# Nanobody mutations against a DUF465 domain-containing protein

Target, from a Deltaproteobacteria bacterium: MEKYDLMLIEKLIPKDQELRKYYEEHLHFKELIHQLDQKPYLTPREEMRRKELKKRKLAGKDRIEAILSQYRRNAQRTY

Starting nanobody (VHH): DVQLVESGGGLVQPGGSLRLSCAASESISIFHMMAWYRQGPGEQRELVAVIYNSGSTGYADSVKGRFTISRDNAKNMVYLLMSNLRPEDTAVYYCNRNKFGPWGQGTQVTVSS

The site is helical and rich in glutamate. The binder's CDR2 hydrogen-bonds to target Glu10, CDR1 packs against Tyr23, Glu24 and Leu27, and CDR3 reaches from Lys21 to Glu31. Numbering is sequential along each chain, without an antibody scheme. Every structure here, and every gain, loss or neutral effect, is a computational estimate rather than a measurement.

## G58D and F100Y

This mutant is expected to be a much weaker binder than the start. Binder Gly58 in CDR2 grazes target Pro14, while Phe100 in CDR3 rests on Lys21, Glu24, Glu25 and His28. No reliable complex emerges to show which mutation is responsible.

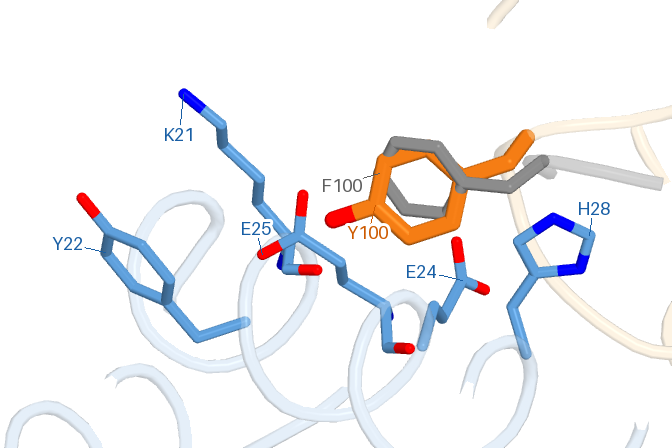
F100Y overlaid on the earlier pose near target Lys21, Glu24 and His28, with the old side chain gray, the new orange and the target blue. Only one of the repeated predictions is pictured each time, with dashes for its possible hydrogen bonds; some don't hold up in repeat predictions, and the text doesn't count them.

## S56N and F100Y

These mutations are predicted to strengthen binding, and the mutant becomes the current lead. In CDR2, Ser56 only brushes target Glu10, whereas the longer Asn56 hydrogen-bonds to it. Tyr100 keeps the ring's packing on Glu24, Glu25 and His28, though not Lys21, and binder His32 shifts from Leu27 to Leu6. Neither mutation can be credited alone, but tyrosine's acceptance here points to G58D as the earlier problem.

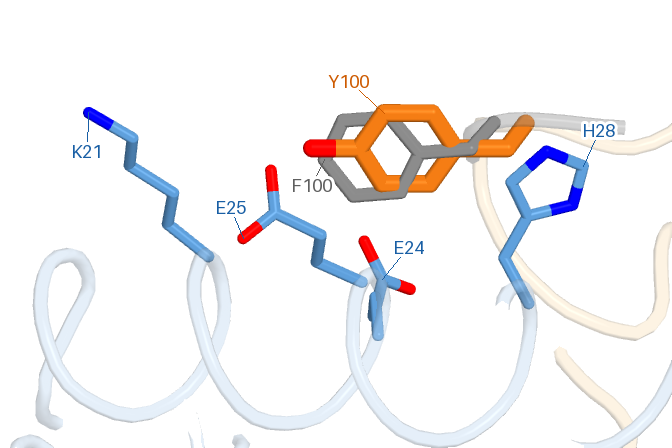
F100Y beside target Lys21, Glu24, Glu25 and His28.

## Y100R

The predicted effect is strongly negative. Arginine might seem suited to target Glu24 and Glu25, yet replacing the ring that lies against them leaves no dependable pose. Aromatic packing may matter more here than charge.

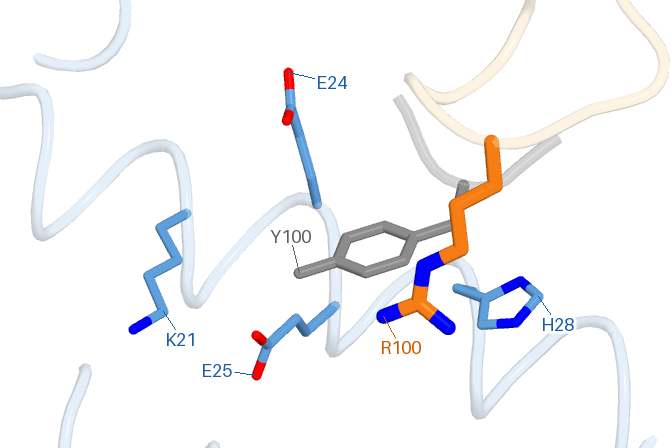
Y100R with target Glu24, Glu25 and His28.

## Y52K and Y100H

Binding is predicted to weaken sharply. Binder Tyr52 in CDR2 packs on target Glu10 and hydrogen-bonds to its backbone. The mutant trades it for a flexible lysine while shrinking the ring at 100, and its placement becomes uncertain.

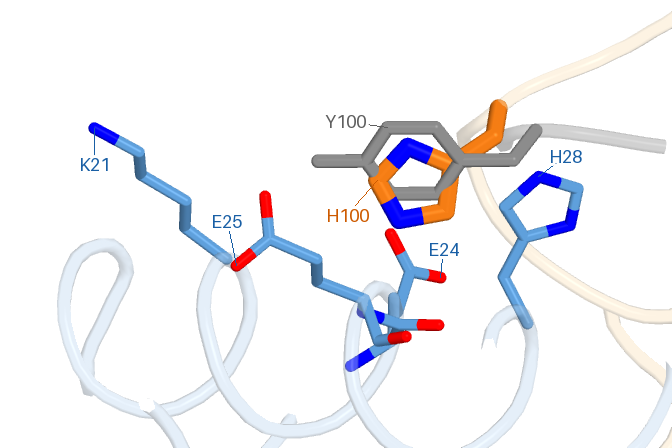
Y100H superimposed on the earlier pose, by target Glu24, Glu25 and His28.

## Y52K and G58I

A far weaker binder is expected. Besides removing Tyr52's ring from target Glu10, this puts a branched side chain near Pro14, where glycine has none. The model finds no convincing pose, and either change could be the cause.

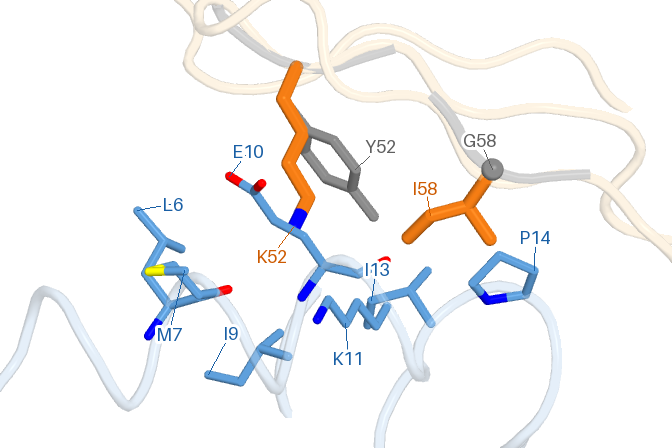
Y52K and G58I placed on the earlier pose, near target Glu10, Ile13 and Pro14.

## Y59W and N98P

Together these are predicted to weaken binding greatly. Binder Tyr59 in CDR2 skims target Pro14, and Asn98 in CDR3 packs on Glu24. Proline restricts the backbone and could distort the loop, but without a settled pose the bulkier tryptophan cannot be excluded.

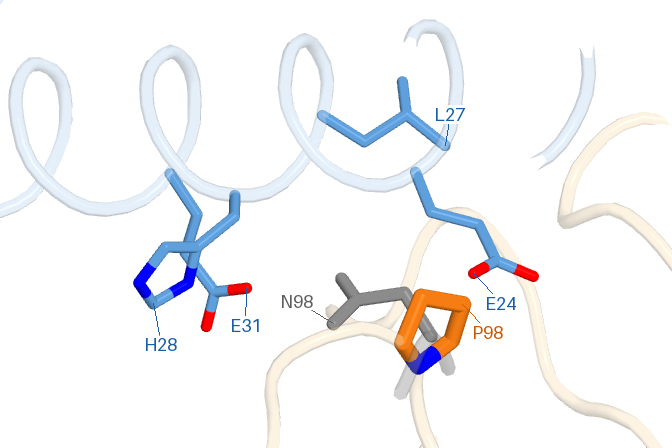
N98P among target Glu24, Leu27, His28 and Glu31.

## Y52W

This mutation has a large negative predicted effect. Trp52 still packs on target Glu10 and also reaches Ile13 and Tyr23, but the hydrogen bond to Glu10's backbone disappears, as does one from binder His32 to Glu10. Extra surface apparently cannot replace tyrosine's well-placed hydroxyl.

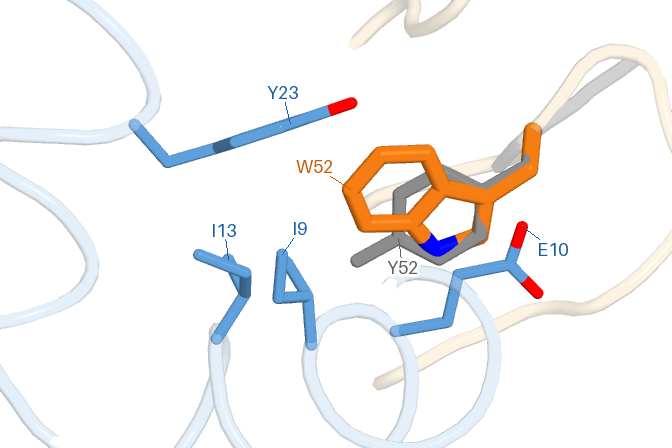
Y52W with target Glu10, Ile13 and Tyr23.

## H32E

The mutant is expected to be a stronger binder and takes over as the current lead. His32 in CDR1 packs on target Leu6 and hydrogen-bonds to Glu10. Glu32 instead hydrogen-bonds to Tyr23, packs on Leu27 and forms a salt bridge with Lys30. An acid probably suits this spot because it can reach a positive charge within an otherwise largely acidic site.

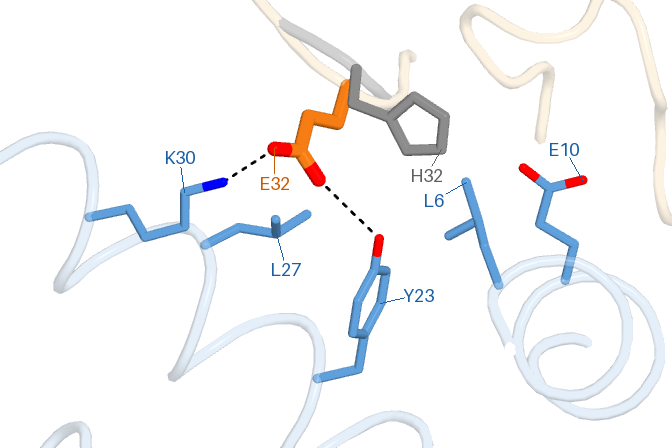
H32E amid target Glu10, Tyr23, Leu27 and Lys30.

## N56W

Tryptophan here is predicted to weaken binding substantially. It packs on target Glu10 but loses asparagine's hydrogen bond, and binder Lys99 loses its backbone hydrogen bond to Glu24. The bulk may unseat the nanobody well beyond CDR2.

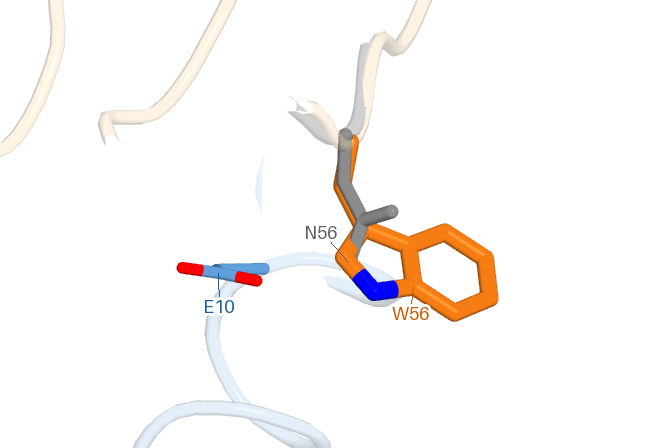
N56W next to target Glu10.

## N53K

Predicted binding is essentially unchanged, so the current lead keeps Asn53. Neither side chain at this CDR2 position makes lasting contact with the target, which likely leaves the added charge without a partner.

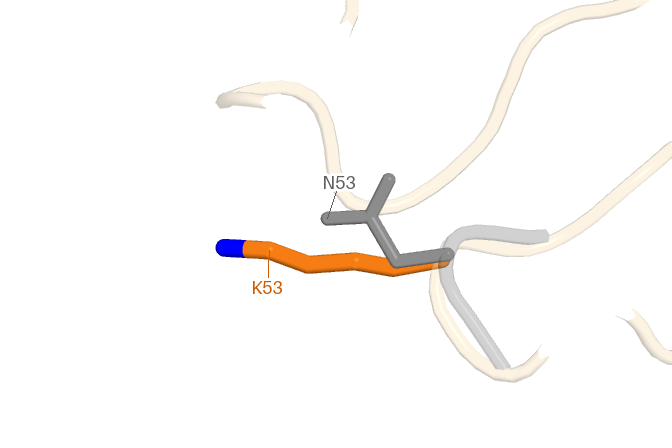
N53K, with no target residue close enough to be drawn.

## Y52S and Y100H

The predicted effect is heavily negative, with no trustworthy pose. Serine retains a hydroxyl but is probably too short to reach target Glu10's backbone as Tyr52 does. Histidine also offers less surface to Glu24, Glu25 and His28, so the blame cannot be divided.

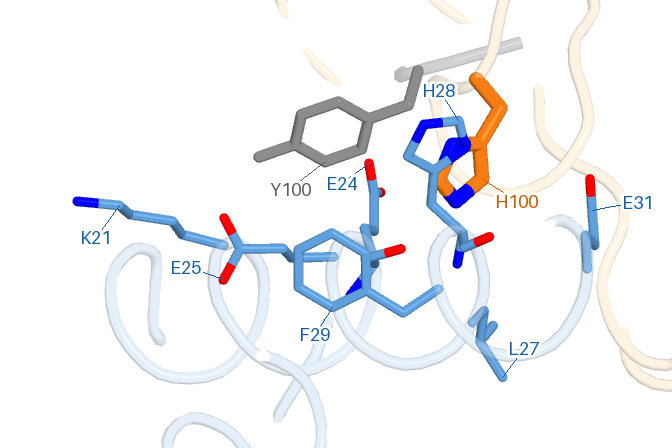
Y100H set on the earlier pose, alongside target Glu24, Glu25 and His28.

## N98Y and Y100H

This pair is expected to give a much weaker binder. Both CDR3 residues lie against target Glu24, and enlarging one while shrinking the other leaves the complex poorly defined. Every His100 mutant fares badly, although each carries a second mutation.

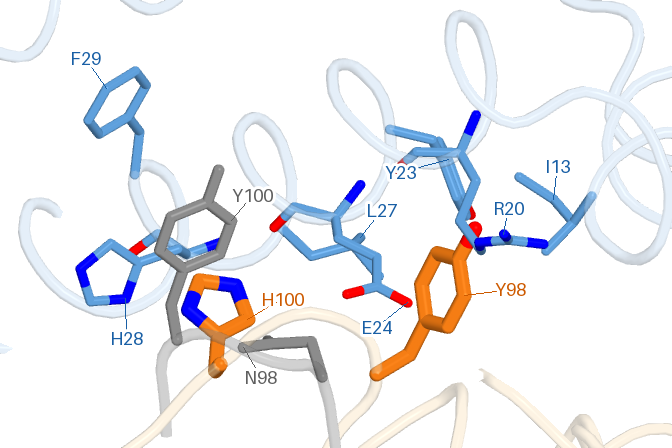
N98Y and Y100H laid over the earlier pose, near target Glu24, Leu27 and His28.

## S54K

Binding is predicted to weaken. In CDR2, Ser54's hydrogen bond to target Glu10 becomes a salt bridge from lysine. However, binder Glu32 loses Lys30 and sits near the like-charged Glu10, and both Glu32 and Met33 leave Leu27. The new charge pair seems to cost more in CDR1 than it returns.

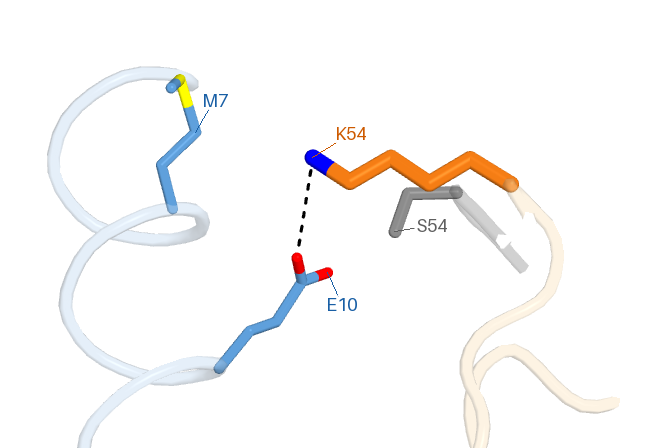
S54K with target Met7 and Glu10.

## F31I and Y59A

The predicted effect is negative. Phe31 in CDR1 has a marginal contact with target Glu31 that isoleucine does not maintain, while Ala59 grazes Pro14 just as tyrosine does. Binder Lys99 loses its backbone hydrogen bond to Glu24, which these small local changes do not readily explain.

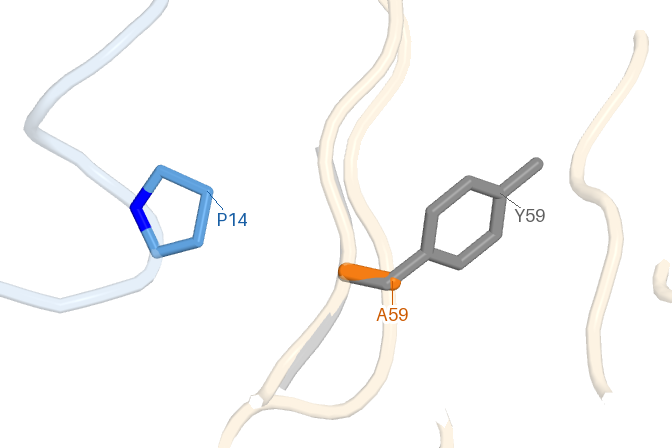
Y59A near target Pro14.

## N56H and G58L

These mutations are predicted to weaken binding severely, and no credible pose remains. Histidine replaces the amide bonded to target Glu10, and leucine adds bulk near Pro14. All the Gly58 replacements fare poorly, suggesting limited room or a need for backbone flexibility, though none is tested alone.

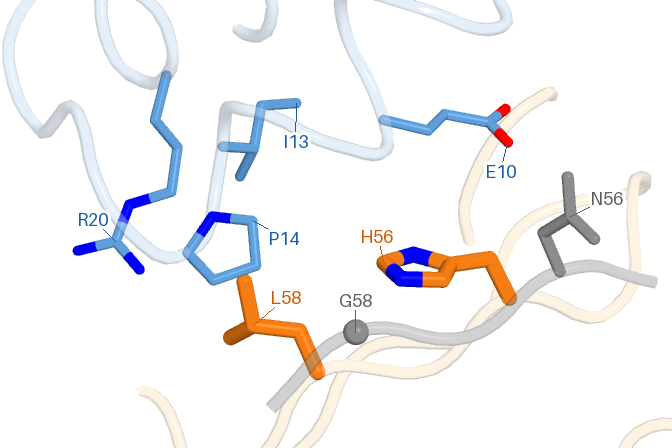
N56H and G58L facing target Glu10, Ile13 and Pro14.

## Y52H

The mutant is expected to be a far weaker binder. His52 packs on target Glu10 but misses its backbone hydrogen bond, as tryptophan does. Binder Ser54 loses its bond to Glu10 and Lys99 its backbone bond to Glu24. New framework contacts, Leu47 with target Pro14 and Asp61 with Lys15, suggest a shifted pose and do not compensate.

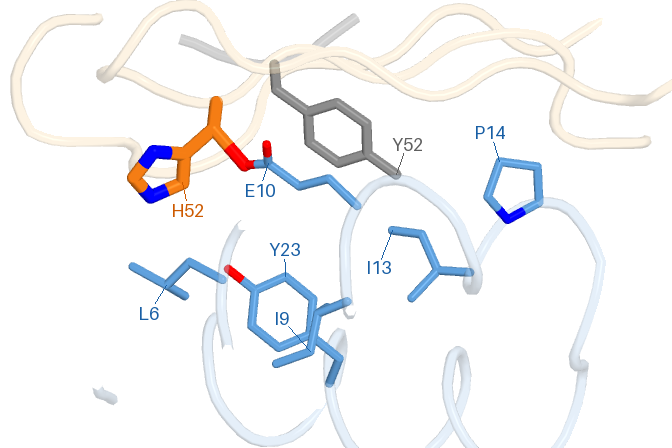
Y52H with target Glu10, Ile13 and Tyr23.

## K99S and G101A

This CDR3 pair is predicted to strengthen binding and is carried forward. Lys99 packs on target Glu24 without forming a salt bridge; Ser99 keeps the backbone hydrogen bond to Glu24 and adds one from its hydroxyl. Ala101 lightly touches His28, where glycine has no stable contact. Binder Tyr100 also packs on Lys21 and hydrogen-bonds to its backbone. The loop seems to fit more closely, though the mutations' separate contributions are unknown.

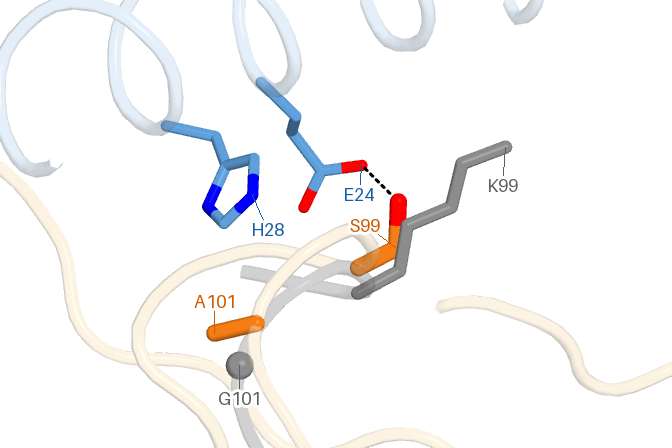
K99S and G101A beside target Glu24 and His28.

## The final design

The best design overall carries H32E, S56N, K99S, F100Y and G101A. It has a confidently modelled interface and is expected to be a much stronger binder than the start.

Final sequence: DVQLVESGGGLVQPGGSLRLSCAASESISIFEMMAWYRQGPGEQRELVAVIYNSGNTGYADSVKGRFTISRDNAKNMVYLLMSNLRPEDTAVYYCNRNSYAPWGQGTQVTVSS

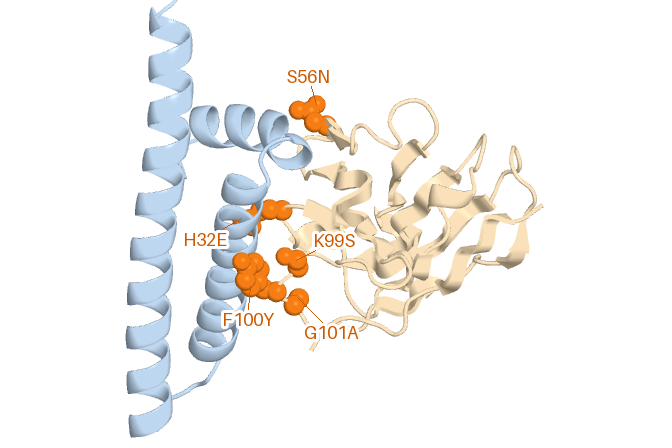
The final complex, target pale blue and binder pale orange, with side chains that differ from the start as orange spheres.

## What this target wants from a binder

Around target Glu10, the predictions favor neutral hydrogen-bond donors of the right length: binder Tyr52 for its backbone, supported by Ser54 and Asn56. Around Glu24, they favor framework Tyr37 and a small polar residue at 99 that preserves the backbone hydrogen bond, with Asn98 and Ala101 alongside. Position 100 suits a six-membered aromatic ring, tyrosine in the best design, lying across Lys21 to His28.

Binder Met33 and Leu47 supply hydrophobic packing, on target Tyr23 and Leu27 and on Ile13 and Arg20 respectively. Charges are favored where a partner is well placed, as with binder Glu32 at target Lys30 and Arg97 at Glu31.

The predictions argue against replacing Tyr52, putting tryptophan at 56 and, less certainly, giving up Gly58 or using histidine at 100. They also discourage adding positive charge simply because the site is acidic: Lys53 brings no predicted gain, while Lys54 and Arg100 weaken predicted binding.